Engineer: The target is a 2Fe-2S iron-sulfur cluster binding domain-containing protein from Pseudomonadota: MPKLVVTNREGETSEIDVENGLTVMEAIRDNGFDELLALCGGCCSCATCHIYVDGSETAGMSEMSEDEDDLLESSDHRKETSRLSCQVPLTPELDGLKVTIAPED

The starting nanobody, numbered sequentially, is: QVQLVESGGGLVQAGGTLKLSCAASGSLSHVLIEAWYRQAPGKQRELVASIILGIRRKYADSVKGRFTISKDNAENTLYLRMNSLKPEDTAVYYCKALLLERFRLQWYWGQGTQVTVSS

Backbone model:
């Protein structure tokens, strides 16, 4: 099973074993990371879980759609590494993917 | 589950004005993007105008300054006001809503309304 490394807003890092085909958002949700869900209480970019992806291991990552780009553009915290976690499926090529939960807008 | 129904299409002379409506049925919670697209015969569907997160408005270059997107939250209805219509605006116009439902992005499309601009 691929591993996902998640750093929360307090800087705490957790490692999650994930079934292939789940998105980063689904993996976080299924492993009880309530801070993500609580931060997405409305219709904003954080509702889809804005994350930063460590760019060193991005081969095979899904392409960003125009909708994802438009949503991220609305965030004050957008970086070059920004993605919406619901738009990143975990594949074997992404084993050990490191993500950081972006600040609240 | 959400259903989108467009109305207001029809035949109009060049230079004319038309207002399209997109009424949503069902509960619209967590709406992220609301948009109008169009598809002319033999062409790919293209974005006309959108509202992103209720704040940012985006227009295709071909309609900028002529078309206005707006939302009436009380009536749960998206509008497209089309001024100075041209024959090249002839197309089927579609309403689109992107929602966050149970932590997944869900896209809903209307059935479309025909707009025909005669010279």
């Amino acid at each position: 099973m691929p591993k996902l490394v998640v750093t929360n807003r307090e800087g705490e890092t957790s490692e999650i074993d994930v079934e292939n085909g789940l998105t980063v958002m689904e993996a976080i949700r299924d492993n009880g990371f309530d801070e993500l869900l609580a931060l997405c209480g409305g219709c904003c970019s954080c509702a889809t879980c804005h994350i930063y992806v460590d760019g060193s291991e991005t081969a095979g990552m899904s392409e960003m759609s125009e909708d994802e780009d438009d949503l991220l553009e609305s965030s004050d915290h957008r970086k070059e590494t920004s993605r919406l976690s619901c738009q990143v499926p975990l594949t074997p090529e992404l084993d050990g993917l490191k993500v950081t939960i972006a600040p609240e807008d | 589950q959400v259903q989108l129904v467009e109305s207001g299409g029809g035949l109009v002379q060049a230079g004319g004005t038309l207002k399209l409506s997109c009424a949503a049925s069902g509960s619209l919670s967590h709406v992220l993007i609301e948009a109008w697209y169009r598809q002319a015969p033999g062409k790919q569907r293209e974005l006309v105008a959108s509202i992103i997160l209720g704040i940012r408005r985006k227009y295709a270059d071909s309609v900028k300054g002529r078309f206005t997107i707006s939302k009436d939250n009380a009536e749960n209805t998206l509008y497209l006001r089309m001024n100075s219509l041209k024959p090249e605006d002839t197309a089927v116009y579609y309403c689109k809503a992107l929602l966050l439902e149970r932590f997944r992005l869900q896209w809903y499309w209307g059935q479309g309304t025909q707009v025909t601009v005669s010279s």

Analyst: The structures and binding effects may be plausible, but all are computed rather than measured.

Engineer: What comes of editing the binder's Ile52 to Phe, Lys58 to Leu, Leu98 to Tyr and Leu105 to Lys?

Analyst: The variant ranks far lower than the start. It has no reliable pose, so explanations are inferences. Leu58 cannot keep CDR2's salt bridge to target Asp70, and Lys105 puts charge where CDR3 packed against target Cys86 and Gln87.

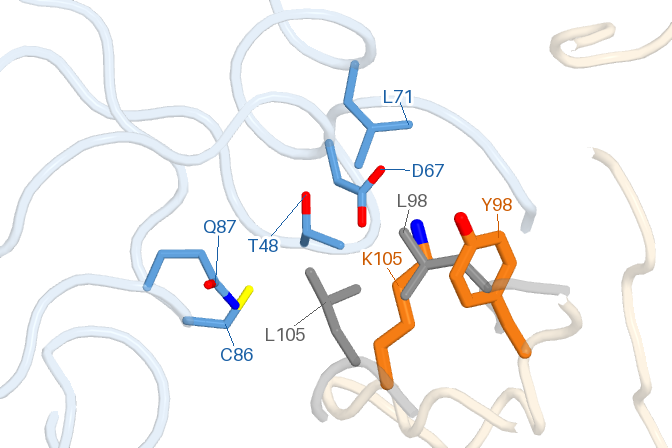
Leu105 to Lys and Leu98 to Tyr are overlaid on the earlier pose, with old side chains gray, new ones orange, and target residues, including Asp67 and Cys86, blue. In every panel, a dashed line is a polar contact in that particular model; the text counts only contacts that most of the models share.

Engineer: And Leu53 to Phe with Leu100 to Pro?

Analyst: These are predicted to destabilize the complex greatly. Phenylalanine may crowd target Cys44 and Leu71, where Leu53 sits. Leu100 has no steady contact, but proline could distort CDR3.

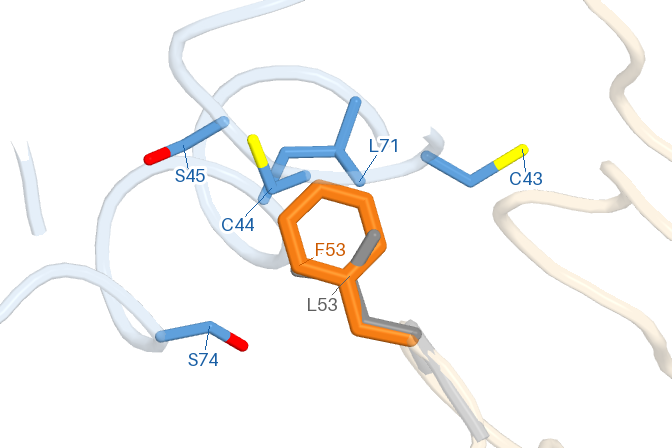
Leu53 to Phe is overlaid on the earlier pose near target Cys44 and Leu71.

Engineer: What about Arg57 to Ile and Leu100 to Phe?

Analyst: This ranks higher, and both edits carry forward. Position 57 makes no steady contact either way, while Phe100 gains packing against target Met25, Ala47 and Thr48. The larger ring plausibly outweighs lost contacts from binder His30 and Ile52 to target Cys43 and Leu71, though neither edit is isolated.

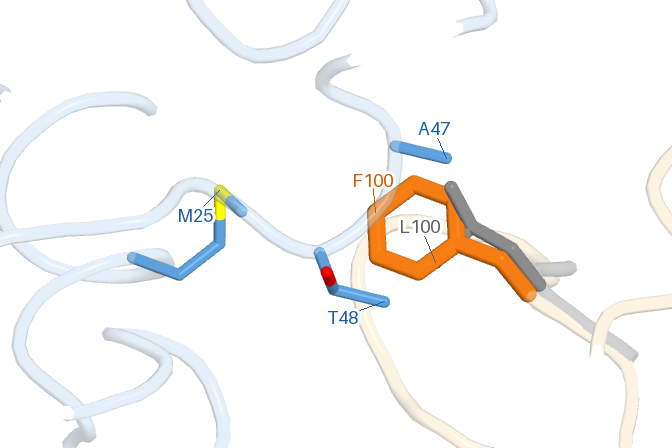
Leu100 to Phe appears beside target Met25, Ala47 and Thr48.

Engineer: From there, Ile52 to Gln, Arg56 to Pro, Phe100 to Leu and Arg104 to Tyr?

Analyst: The ranking falls sharply. Replacing the arginines removes salt bridges to target Asp70 and Glu26, a likely cost, although the new contacts are uncertain.

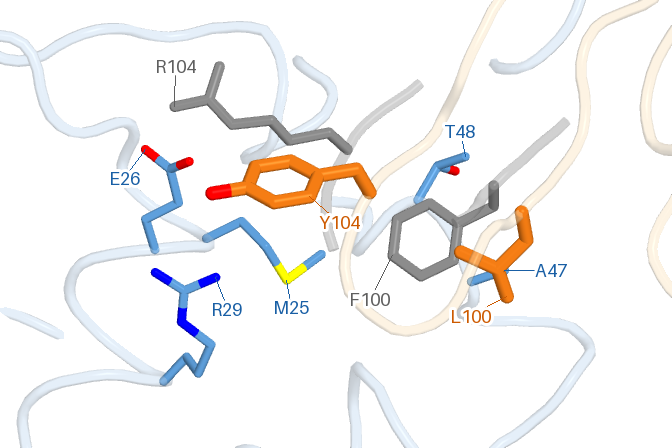
Phe100 to Leu and Arg104 to Tyr are overlaid on the earlier pose near target Met25 and Glu26.

Engineer: How about Lys58 to Gly and Lys96 to Gly?

Analyst: Strong destabilization is predicted. The lysines pair with target Asp70 and Asp67, respectively. Glycine offers no charge and may also loosen the backbone.

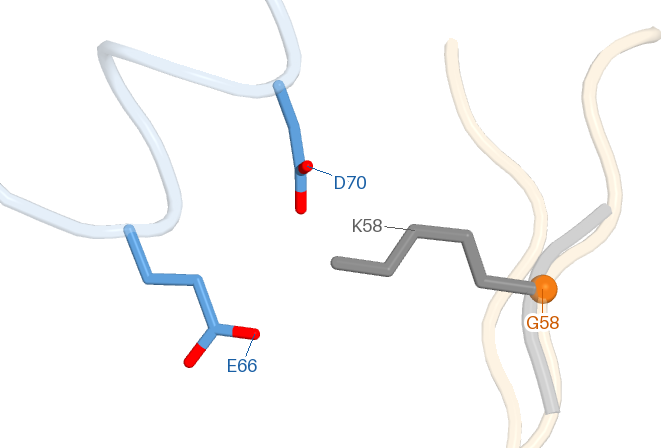
Lys58 to Gly is overlaid on the earlier pose near target Glu66 and Asp70.

Engineer: Ile52 to Arg, Lys58 to Arg, Arg104 to Lys and Leu105 to His?

Analyst: This ranks far lower. Positions 58 and 104 keep their charge but change reach, while polar groups replace hydrophobic packing against target Asp70, Cys86 and Gln87. Either could hurt.

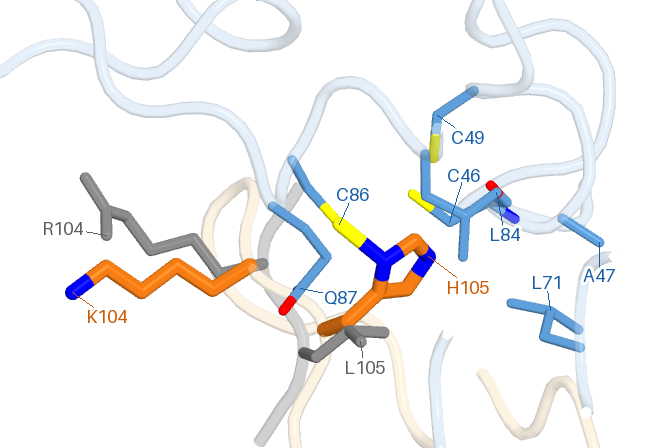
Leu105 to His and Arg104 to Lys appear with target Leu71, Cys86 and Gln87.

Engineer: Within CDR3, Phe100 to Asp, Phe103 to Met, Arg104 to Trp and Leu105 to Pro?

Analyst: The complex is predicted to be much less stable. Both rings covering target Met25 go, as does the bridge to target Glu26. Aspartate probably suits that greasy patch poorly.

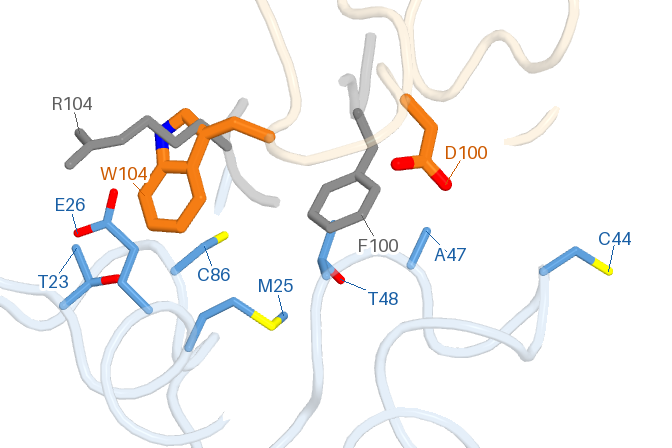
Phe100 to Asp and Arg104 to Trp are overlaid on the earlier pose near target Met25 and Glu26.

Engineer: What do Leu32 to Ile and Arg56 to Thr do?

Analyst: They lower the ranking greatly. Arg56 engages both the side chain and backbone of target Asp70, which short, neutral threonine is unlikely to manage. Isoleucine's branching may also disturb CDR1's packing against target Leu71.

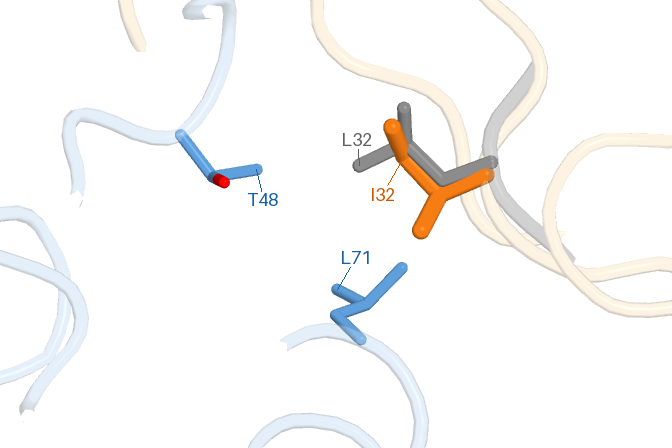
Leu32 to Ile is overlaid on the earlier pose near target Thr48 and Leu71.

Engineer: And Phe100 to Met with Arg102 to Asp?

Analyst: The ranking is about level, so neither is kept. Asp102 turns a glancing contact with target Arg29 into a salt bridge, while position 100 trades target Met25, Ala47 and Thr48 for Gly42 and Cys44. Gains and losses may cancel.

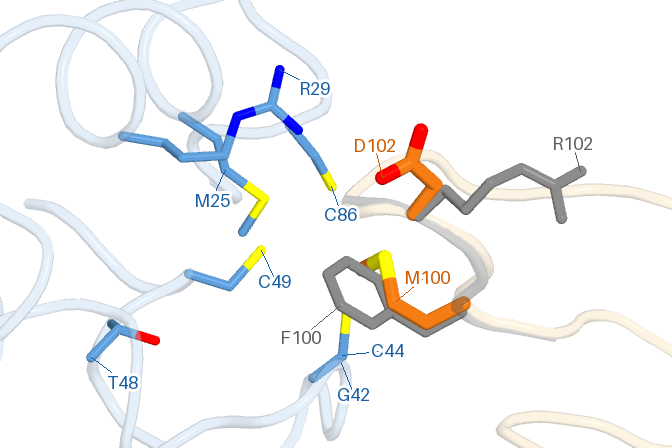
Phe100 to Met and Arg102 to Asp appear with target Arg29, Gly42 and Cys44.

Engineer: Leu32 to Phe, Phe100 to Leu, Arg104 to Val and Leu105 to Ile?

Analyst: This ranks far below the best design so far. Valine cannot pair with target Glu26, and the other swaps, though hydrophobic, may fit poorly against target Leu71, Met25 and Cys86.

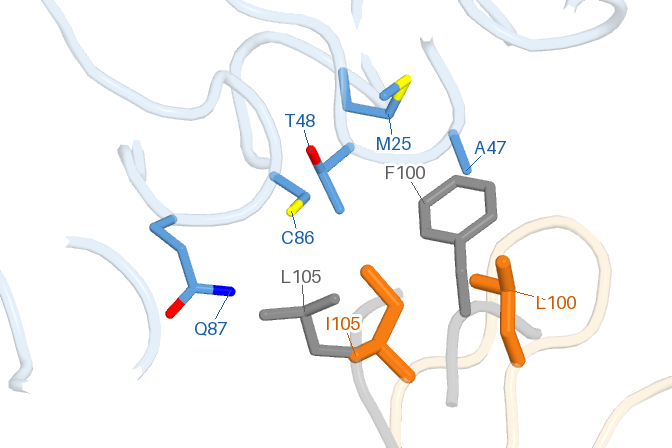
Phe100 to Leu and Leu105 to Ile are overlaid on the earlier pose near target Met25 and Cys86.

Engineer: What about Leu32 to Ile, Phe103 to Glu and Leu105 to Met?

Analyst: They are predicted to destabilize the complex severely. Phe103 lies against target Met25, Arg29 and Leu37, and glutamate would cover the nonpolar parts poorly. With no dependable pose, blame stays unassigned.

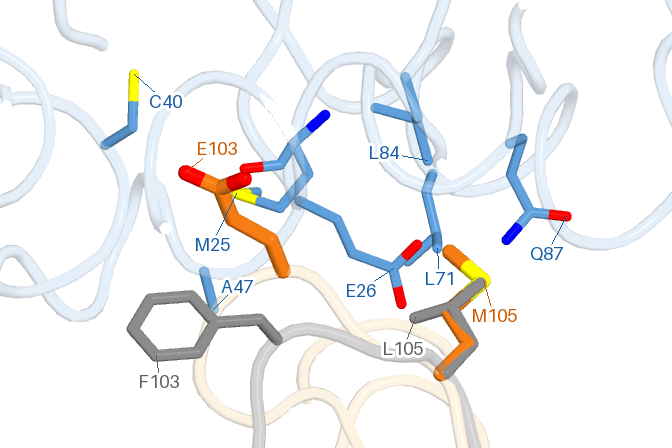
Leu105 to Met and Phe103 to Glu are overlaid on the earlier pose near target Met25 and Gln87.

Engineer: Ile33 to Tyr, Ile52 to Ser and Phe100 to Leu?

Analyst: That variant ranks much lower. Tyrosine may be too bulky where Ile33 meets target Asp67 and Leu71, while the smaller replacements probably lose packing against target Asp70 and Met25.

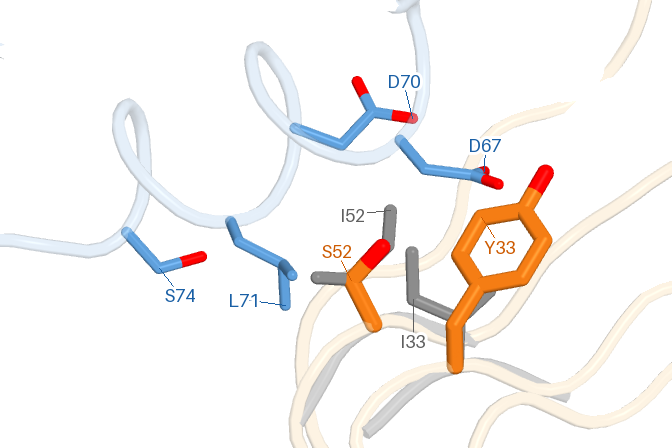
Ile33 to Tyr and Ile52 to Ser are overlaid on the earlier pose near target Asp67, Asp70 and Leu71.

Engineer: Ile33 to Leu, Arg56 to Leu, Lys96 to Asn and Leu105 to Ile?

Analyst: A large loss of stability is predicted. Target Asp70 and Asp67 each lose a positive partner, which reshaping two hydrophobic side chains seems unable to offset.

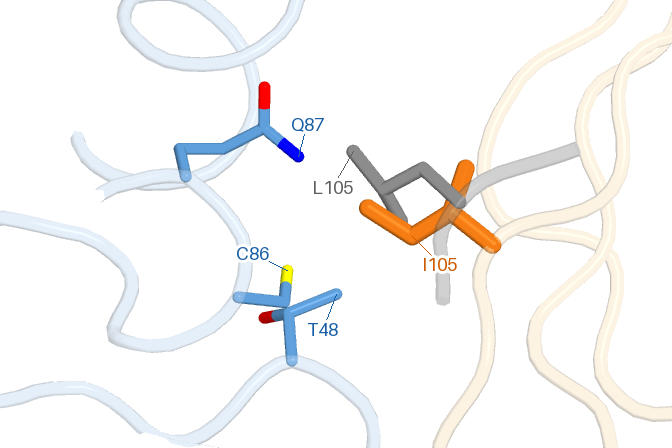
Leu105 to Ile is overlaid on the earlier pose near target Cys86 and Gln87.

Engineer: How about Ile55 to Tyr, Arg102 to Glu, Phe103 to Tyr and Leu105 to Met?

Analyst: Together they are predicted to stabilize the complex, and all carry forward. Flexible Met105 keeps target Cys86 and Gln87 and adds Leu71. Tyr103 retains target Met25 and Arg29 but loses Leu37. Tyr55 only grazes target Ser74, and Glu102 brushes target Arg29, perhaps easing the former repulsion. No single edit can take the credit.

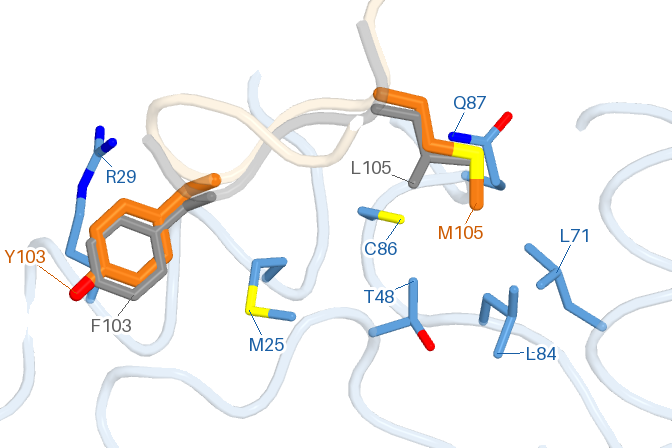
Phe103 to Tyr and Leu105 to Met appear with target Met25, Arg29, Leu71 and Cys86.

Engineer: On that design, Leu32 to Ile, Leu98 to Ser and Phe100 to Thr?

Analyst: The ranking drops steeply. Leu98 rests against target Asp67, and Phe100 now against target Cys86. Small polar replacements probably leave gaps.

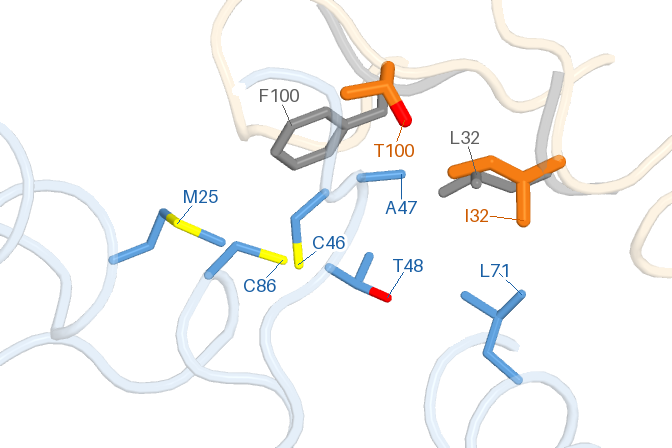
Phe100 to Thr and Leu32 to Ile are overlaid on the earlier pose near target Leu71 and Cys86.

Engineer: Ile52 to Val, Tyr55 to Met, Arg56 to Leu and Tyr103 to Phe?

Analyst: These rank far lower. Phe103 was tolerated earlier, so a likelier cost is losing Arg56's hydrogen bonds to the target's Ser74 and Asp70 backbone.

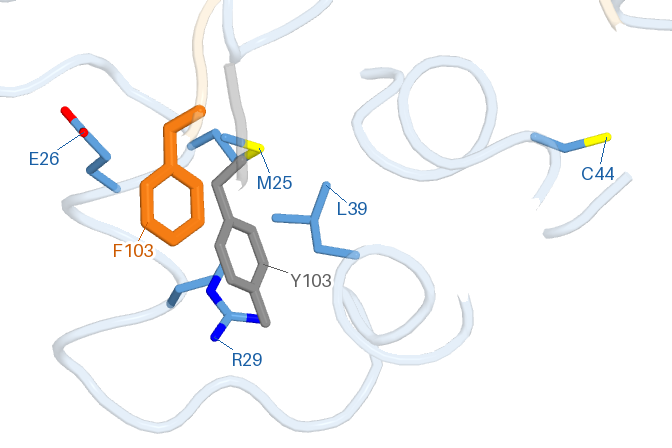
Tyr103 to Phe appears with target Met25, Glu26 and Arg29.

Engineer: And Leu53 to Pro, Leu98 to Val and Tyr103 to Leu?

Analyst: The prediction is a much less stable complex. Each side chain shrinks, plausibly thinning the packing against target Leu71, Asp67 and Met25, and proline may bend CDR2.

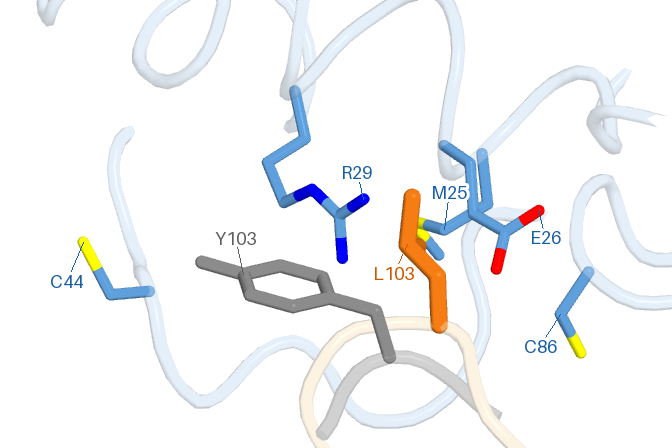
Tyr103 to Leu is overlaid on the earlier pose near target Met25 and Arg29.

Engineer: What about Leu28 to Met, Ile33 to Lys and Trp107 to Glu?

Analyst: This ranks higher and is kept. Where Ile33 packed against target Asp67 and Leu71, Lys33 forms salt bridges with target Glu66, Asp67 and Asp70. Binder framework Tyr37 gains a hydrogen bond to Glu66, and Tyr103 regains target Leu37. These gains plausibly outweigh Glu107, which replaces a hydrogen bond to target Asp67 with a nearby like charge. Position 28 still makes no steady contact.

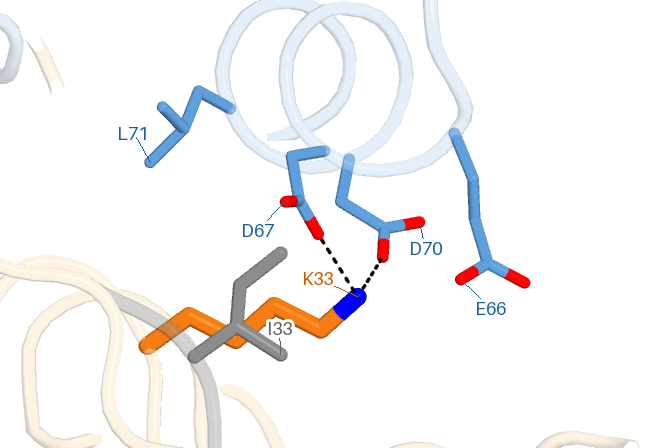
Ile33 to Lys appears with target Glu66, Asp67, Asp70 and Leu71.

Engineer: Which design is best overall?

Analyst: That one, which ranks far above the start, with moderate confidence in its predicted interface: QVQLVESGGGLVQAGGTLKLSCAASGSMSHVLKEAWYRQAPGKQRELVASIILGYRIKYADSVKGRFTISKDNAENTLYLRMNSLKPEDTAVYYCKALLFEEYRMQEYWGQGTQVTVSS

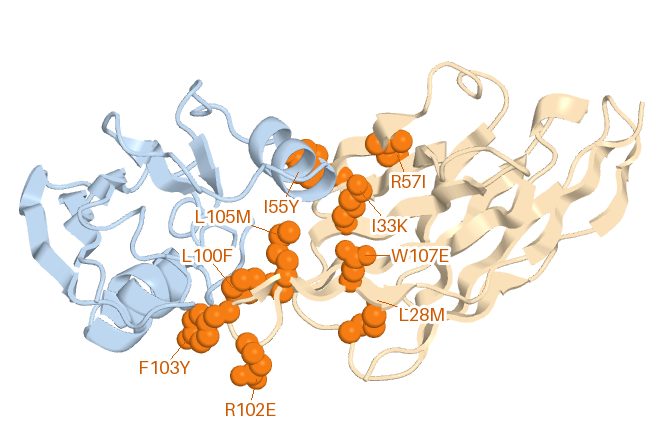
The final complex shows the target in pale blue, the binder in pale orange, and side chains changed from the start as orange spheres.

Engineer: What does this target want from a binder?

Analyst: The predictions favor positive side chains facing its acidic helices: binder Lys33, Arg56, Lys58 and Lys96 around target Glu66, Asp67 and Asp70, and binder Arg104 at target Glu26. They also favor aromatic rings at binder positions 100 and 103 over target Met25, and fitted hydrophobic side chains at 32, 52, 53 and 105 around target Leu71, with binder Leu98 against Asp67.

They disfavor stripping those positive charges, putting proline in the contacting loops, or replacing the rings with small or acidic residues. Every variant combines edits, so each position's preference remains an inference.